Scientist: How does this starting minibinder sit on its target, a bacterial diguanylate cyclase?

Target: MSKHQELLQELLYFSQSARTVDALMEQIVERLHATMTRYNWVGFYLIDKSTRDVLLLGPHVGSFEPLERVPLDQGLCGAAASLETTVLVNNVAEDPRYLAGSEMVKSEIVVPVLVKRLVYGEIDINSYFANTFTGEDQELIEGCARLVGAYLENTPDHKPGK

Starting binder: MDAADRFKARIISKLSELPDIDREVVEEAADEVAEEIRERGRVSKATKRKFRRAVMEPVVDAKPDDESLRKLDRMMRYVRGAFKSVDEELAR

Here is the predicted structure of the unmutated complex.
Amino acid sequence: MSKHQELLQELLYFSQSARTVDALMEQIVERLHATMTRYNWVGFYLIDKSTRDVLLLGPHVGSFEPLERVPLDQGLCGAAASLETTVLVNNVAEDPRYLAGSEMVKSEIVVPVLVKRLVYGEIDINSYFANTFTGEDQELIEGCARLVGAYLENTPDHKPGK
Amino acid sequence: MDAADRFKARIISKLSELPDIDREVVEEAADEVAEEIRERGRVSKATKRKFRRAVMEPVVDAKPDDESLRKLDRMMRYVRGAFKSVDEELAR
């Protein structure tokens, strides 16, 4: 198995015993960042259930100061939420949707977390290198998003951050 | 010793631990941080960003191996702590 497949299987096993969705998300961001040295910042953004027009910073790890709130109509995070699909930009300098101000970021992948076909939030990964995210990276990160989605569908009284 | 000197001392104490760093570039960027502390009593987000870039860019551009990237990650966490310490000192 590839490094990507082994990590996803590890996280699948952890998801079966995680006590809260926050614990699962924390493990996901930590393991992705630790295992993939080019995933320089890894974080979840979660839809604010009260307004549903902003993403709030959830569990995260990495070397720069993230935005605490991202409007759903802005940036690559907004694009992924609106399209309800993965947005992968292997060179952010070439994508006008990219929000300026992130340090040294050259590529980004954003994967929505869907719960019963509704956007719950997303995994956002930033790299200081262009072309970091291959098909194997995308499959891994989409797999992680599905683990969180499945967890929430199967344990409905768990609340992220709230 | 003032807050500007303490920031520079924190950075200098760690420069030897990251072999791919451009020491001259980082020291010049640290001087700019120190100047802003003395002139304005704070460090702006733009100045912090410029300093972080000074540390990271030479390492990233040198096509680093995994160990160099792990050392960079540790250094950047240390830099975040150094800015937090300075911000707290200046906030009173």

Colleague: Binder helix 3 lies against target Glu103, Met104, Tyr128 and Phe129, while helix 4 meets target His33, Thr37, Gly62 and Ser63. All structures and outcomes here are computed, with no experimental support.

Scientist: Take Arg53Val/Met56Ala in helix 3. Both original residues contact target Met104, and Met56 also reaches Glu103 and Tyr128.

Colleague: The modelled interaction gets stronger, making this the working design. Val53 keeps the Met104 contact, Ala56 only grazes it, and binder Arg80 loses its hydrogen bond to target Gly62. Smaller side chains may let the helix settle, though neither substitution is tested alone.

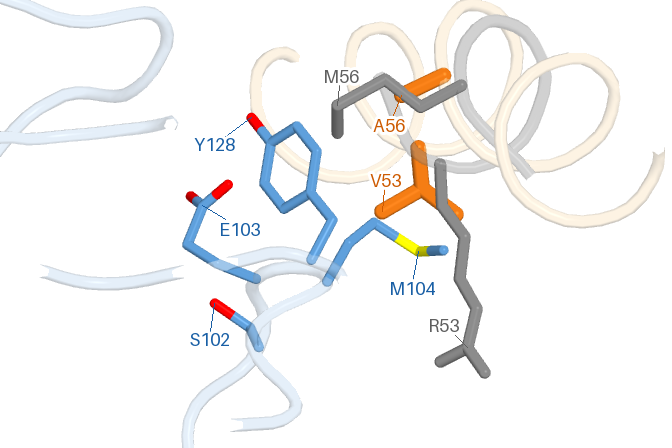
Arg53Val/Met56Ala near target Glu103, Met104 and Tyr128, with old side chains gray, new ones orange and target residues blue. These views use one predicted model apiece and draw its polar contacts as dashes; only those that persist from model to model count as bonds in the text.

Scientist: What about Val60Ser/Leu72Phe? Val60 rests against target Met104, Tyr128 and Phe129; Leu72, in helix 4, has no consistent partner.

Colleague: It is computed to be highly unfavorable, with no reliable binding arrangement. Polar serine probably suits that hydrophobic patch poorly, but the bulky phenylalanine could also contribute.

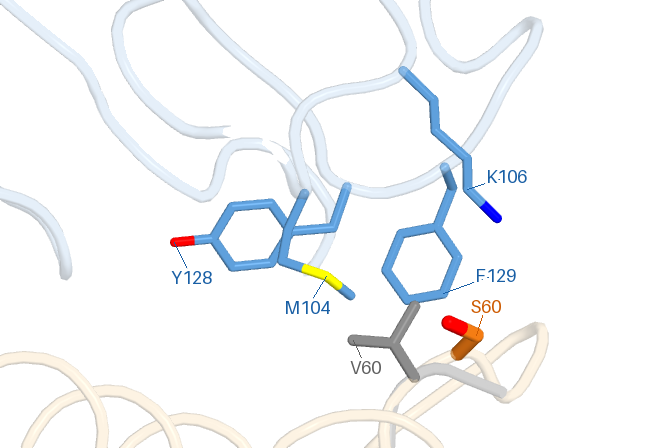
Val60Ser beside target Met104, Tyr128 and Phe129.

Scientist: And Arg80Ile, in helix 4? The arginine now forms a salt bridge with target Glu65.

Colleague: That candidate is predicted to bind much more tightly and becomes the working design. Ile80 lies against target Phe64 and Glu65. Binder Ala56 and Leu72 gain contact with target Tyr128, and Arg77 with Gly62. Compact hydrophobic packing apparently seats the binder better than a flexible, exposed charge pair.

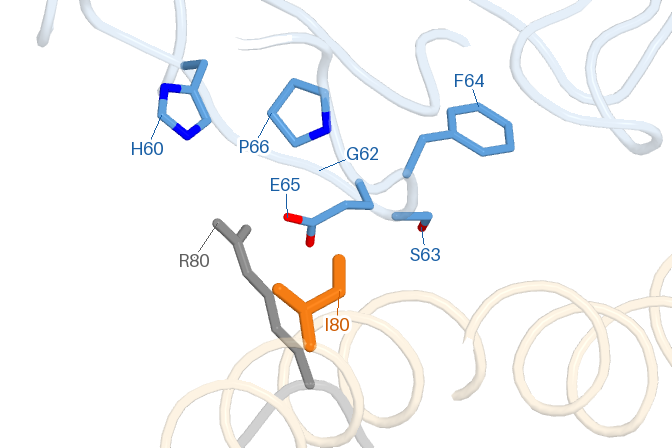
Arg80Ile beside target Ser63, Phe64 and Glu65.

Scientist: How about Leu72Ile, where the leucine now touches target Tyr128?

Colleague: The predicted effect is strongly negative. Ile72 has no lasting contact, and binder Ala56 and Arg77 lose theirs with Tyr128 and Gly62. Isoleucine branches closer to the backbone, so shape seems to matter beyond hydrophobicity.

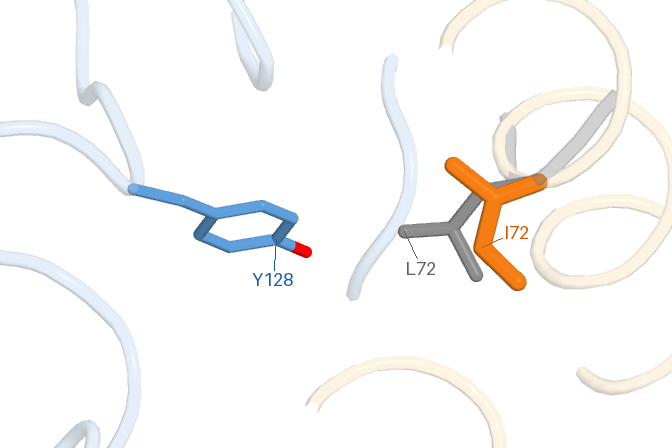
Leu72Ile beside target Tyr128.

Scientist: Consider Glu57Gln/Asp73Glu. Glu57, in helix 3, contacts target Met104; Asp73, in helix 4, hydrogen-bonds to target His33 and Ser63.

Colleague: The modelled interaction gets much weaker. Gln57 retains Met104 and Glu73 retains His33, but the Ser63 bond disappears, along with packing on target Tyr128 and Gly62. The longer acid may fit poorly between its two partners, although the glutamine could share responsibility.

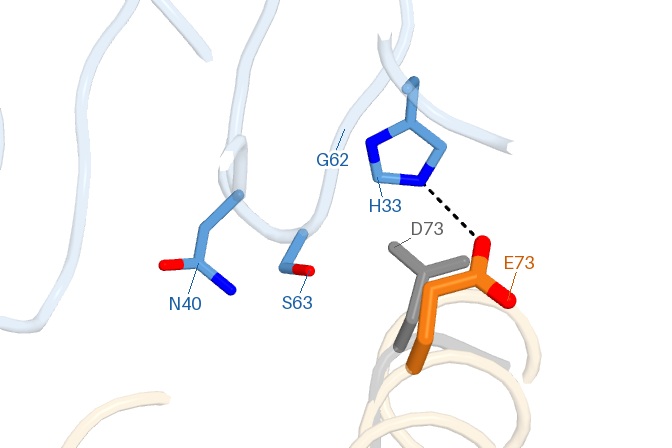
Asp73Glu near target His33 and Ser63.

Scientist: What of Asp66Met/Arg77Asn, both in helix 4? Asp66 hydrogen-bonds to target Thr37, and Arg77 leans on Gly62.

Colleague: This pair is computed to be very unfavorable. Met66 touches Thr37 without the hydrogen bond, and Asn77 hardly reaches Gly62. Binder Ala56, Asp73 and Ile80 also lose contacts. Giving up both a polar anchor and a long side chain plausibly loosens the helix.

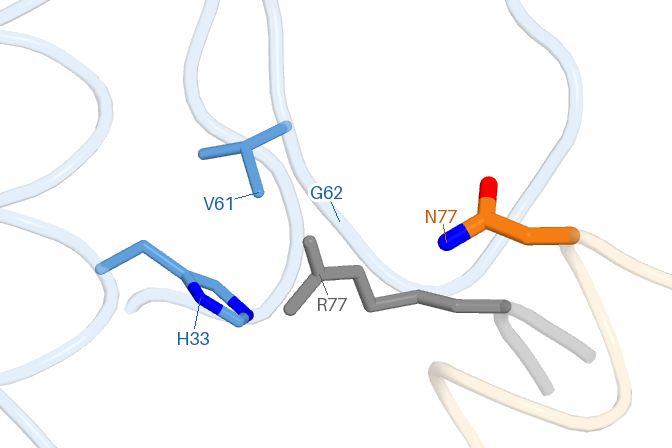
Arg77Asn near target His33, Val61 and Gly62.

Scientist: Suppose the pair is Ala56Gly/Arg77Asn, with Ala56 against target Tyr128 and Arg77 against Gly62?

Colleague: It is predicted to bind more weakly. Gly56 merely brushes target Met104, and Asn77 brushes Gly62 and Ser63. Other packing on Met104 and Tyr128 falls away. Glycine removes a methyl group and tends to destabilize helices, but the shortened residue 77 may matter too.

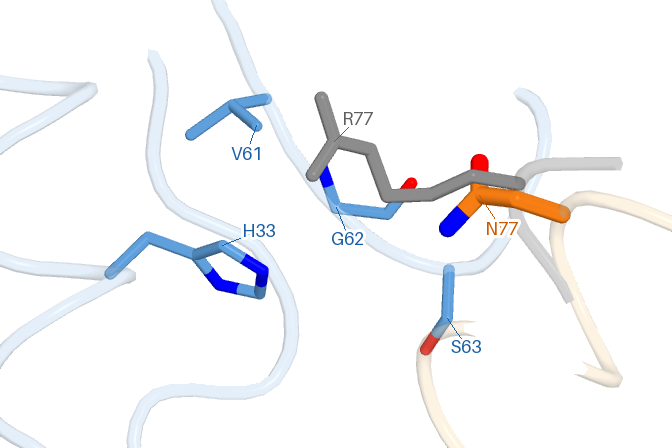
Arg77Asn beside target Val61, Gly62 and Ser63.

Scientist: And Glu57Asp alone, where glutamate lies on target Met104?

Colleague: The predicted effect is sharply negative. Asp57 scarcely meets Met104, binder Val60 loses it, and Ala56 loses target Tyr128. The charge is unchanged, so the shorter reach, or aspartate's poorer fit in helices, is the likely cause.

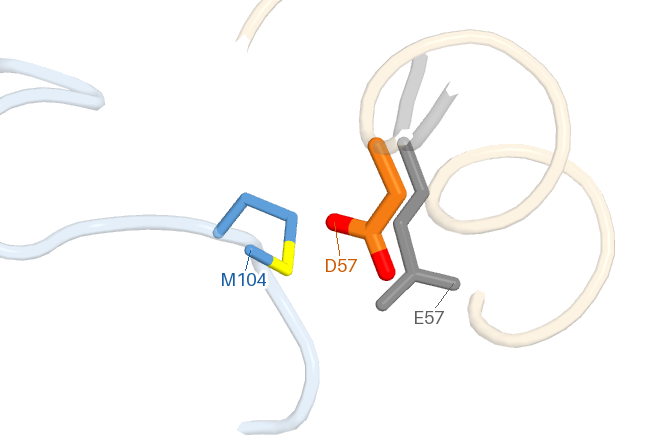
Glu57Asp beside target Met104.

Scientist: Take Ile80Val/Val86Ala in helix 4. Ile80 contacts target Phe64 and Glu65, while Val86 has no regular partner.

Colleague: The modelled interaction becomes far weaker. Val80 only skims target Ser63 and Glu65, Ala86 makes no steady contact, and packing on Tyr128 is lost. Valine may be too small to cover Phe64, though an indirect effect from Ala86 remains possible.

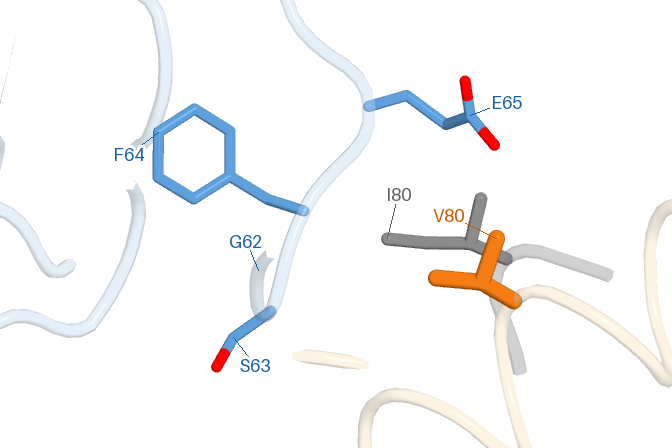
Ile80Val near target Ser63, Phe64 and Glu65.

Scientist: What does Val60Phe do? The valine sits among target Met104, Tyr128 and Phe129.

Colleague: It is computed to be severely unfavorable, and no dependable placement emerges. The ring probably exceeds the available space. Together with the serine candidate, this suggests a site for a small hydrophobic side chain.

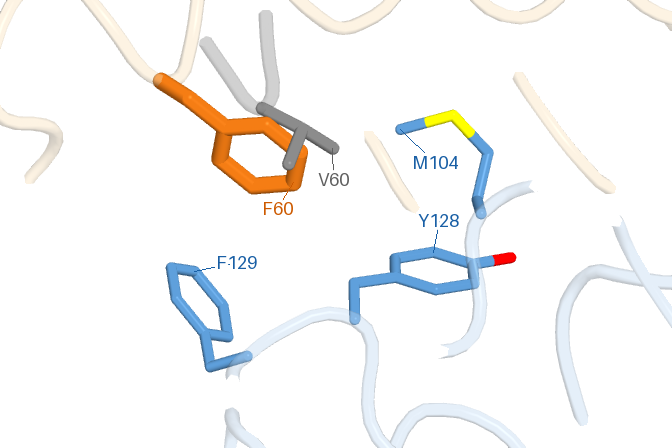
Val60Phe beside target Met104, Tyr128 and Phe129.

Scientist: And Arg52Gln, in helix 3? The arginine only grazes target Glu65.

Colleague: The predicted effect is negative. Gln52 finds no stable partner, and binder Ala56 and Leu72 lose target Tyr128. Even a loosely placed positive charge may help orient the binder beside Glu65.

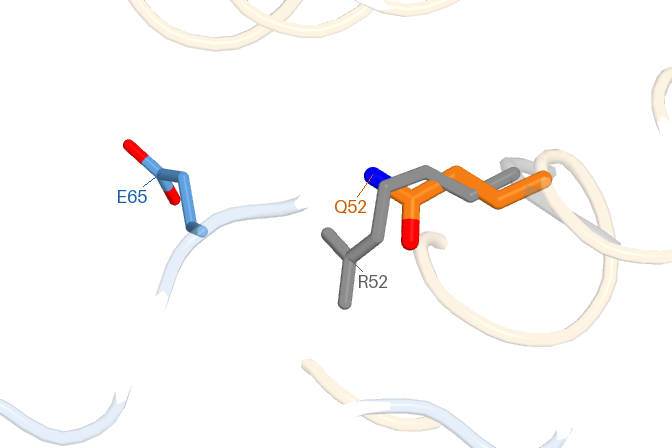
Arg52Gln near target Glu65.

Scientist: Consider Arg49Glu/Glu57Lys in helix 3. Arg49 brushes target Gly101, and Glu57 contacts Met104.

Colleague: This candidate is predicted to bind more tightly and takes over as the working design. Glu49 hydrogen-bonds to target Ser102 and the Glu103 backbone, while Lys57 keeps the Met104 contact. Those bonds may outweigh repulsion from Glu103's nearby acid group, but the two substitutions' contributions aren't separated.

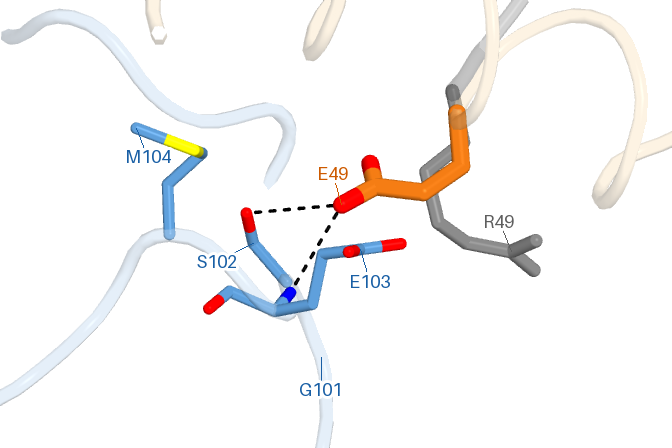
Arg49Glu beside target Gly101, Ser102 and Glu103.

Scientist: How about Phe7Leu/Ile12Ala in helix 1, where neither residue consistently touches the target?

Colleague: The modelled interaction is essentially unchanged, and the working design stays as it is. The replacements make no steady contact either, presumably because they lie away from the interface.

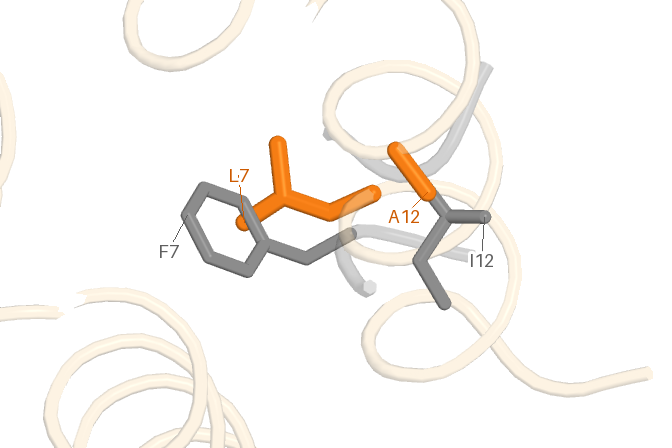
Phe7Leu/Ile12Ala, with no target residue near enough to show.

Scientist: What about Asp66Leu/Arg70Asn in helix 4? Both original residues touch target Thr37, Asp66 with a hydrogen bond.

Colleague: It is predicted to bind far more weakly. Leu66 touches Thr37 but cannot make that bond, and Asn70 loses contact. Binder Leu69 also leaves Thr37, and Ala56 leaves Tyr128. As with methionine at 66, the missing bond is a plausible cause, though again a second substitution clouds it.

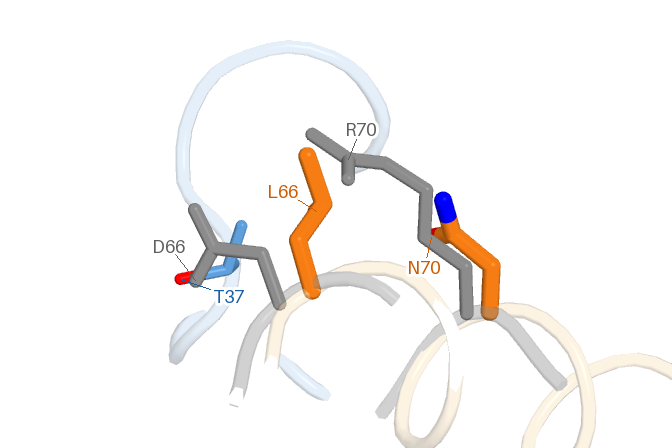
Asp66Leu/Arg70Asn near target Thr37.

Scientist: And Glu49Arg/Arg77His? Glu49 bonds to target Ser102 and the Glu103 backbone, while Arg77 contacts Gly62.

Colleague: The pair is computed to be strongly unfavorable. Arg49 has no consistent contact, and His77 only skims target His33, Val61 and Gly62. Packing on Tyr128 and Glu65 also suffers. Both changes remove contacts, so both may contribute.

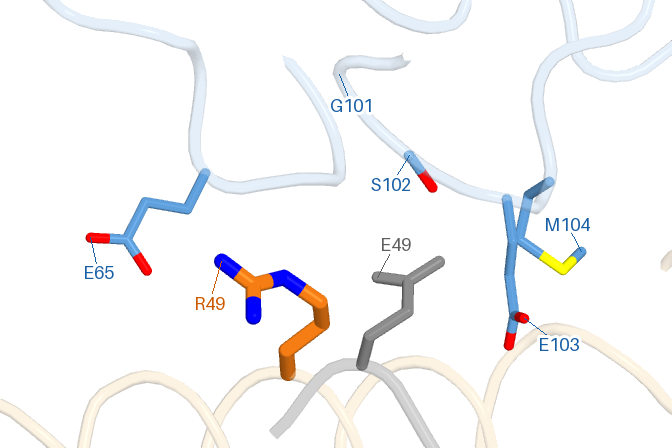
Glu49Arg near target Ser102 and Glu103.

Scientist: Take Pro64Leu/Leu72Phe. Pro64, in the loop between helices 3 and 4, touches target Phe129; Leu72 touches Tyr128.

Colleague: The modelled interaction gets much weaker. Leu64 loses Phe129, although Phe72 keeps Tyr128 and binder Ile80 gains Ser63. Binder Ala56 loses Tyr128, while Lys57 and Val60 lose Met104. A looser loop or a bulkier residue 72 could be displacing helix 3.

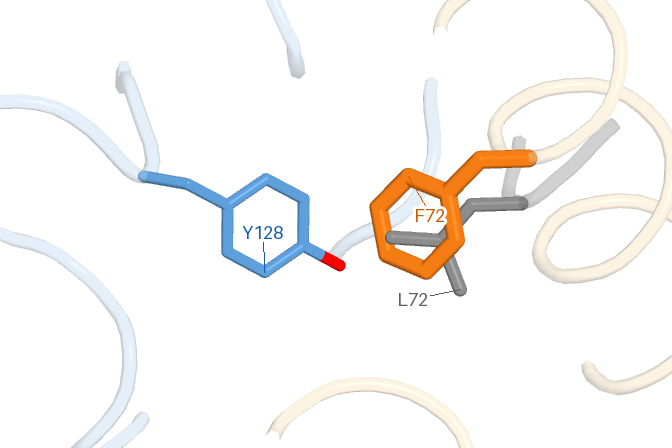
Leu72Phe beside target Tyr128.

Scientist: Which design comes out best overall?

Colleague: The one carrying Arg49Glu/Arg53Val/Met56Ala/Glu57Lys/Arg80Ile. It is predicted to bind much more tightly than the start, with a confidently modelled interface.

Final binder: MDAADRFKARIISKLSELPDIDREVVEEAADEVAEEIRERGRVSKATKEKFRVAVAKPVVDAKPDDESLRKLDRMMRYVIGAFKSVDEELAR

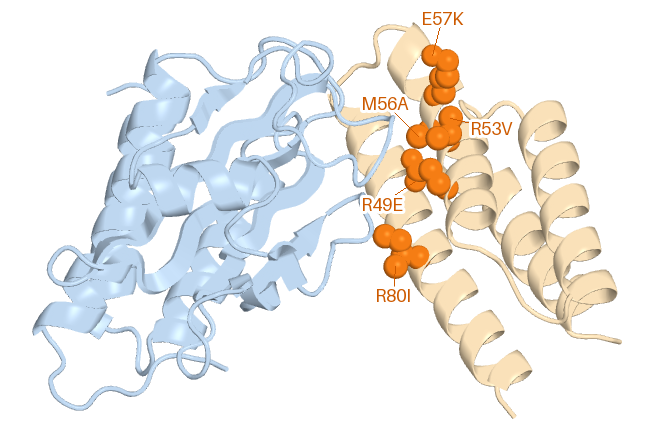
The final complex, with the target pale blue, the binder pale orange and side chains differing from the start as orange spheres.

Scientist: So what does this target want from a binder?

Colleague: The predictions favor closely fitted packing around target Met104, Tyr128 and Phe129: compact binder Val53, Ala56 and Val60, a long side chain at 57, and Pro64, Leu69 and Leu72. Binder Ile80 supplies hydrophobic cover for target Phe64.

Around that, they favor binder Glu49 bonding to target Ser102 and the Glu103 backbone, Arg52 pairing with Glu65, Asp66 bonding to Thr37, and Asp73 bridging His33 and Ser63. Long arginines at 70 and 77 reach target Thr37 and Gly62.

The clearest things to avoid are an aromatic ring at binder position 60, isoleucine at 72, aspartate at 57, glutamine at 52 and arginine at 80. With less certainty, since the evidence comes from paired substitutions, the predictions also discourage serine at 60, hydrophobic residues at 66, phenylalanine at 72, lengthening 73, and shortening 77 or 80.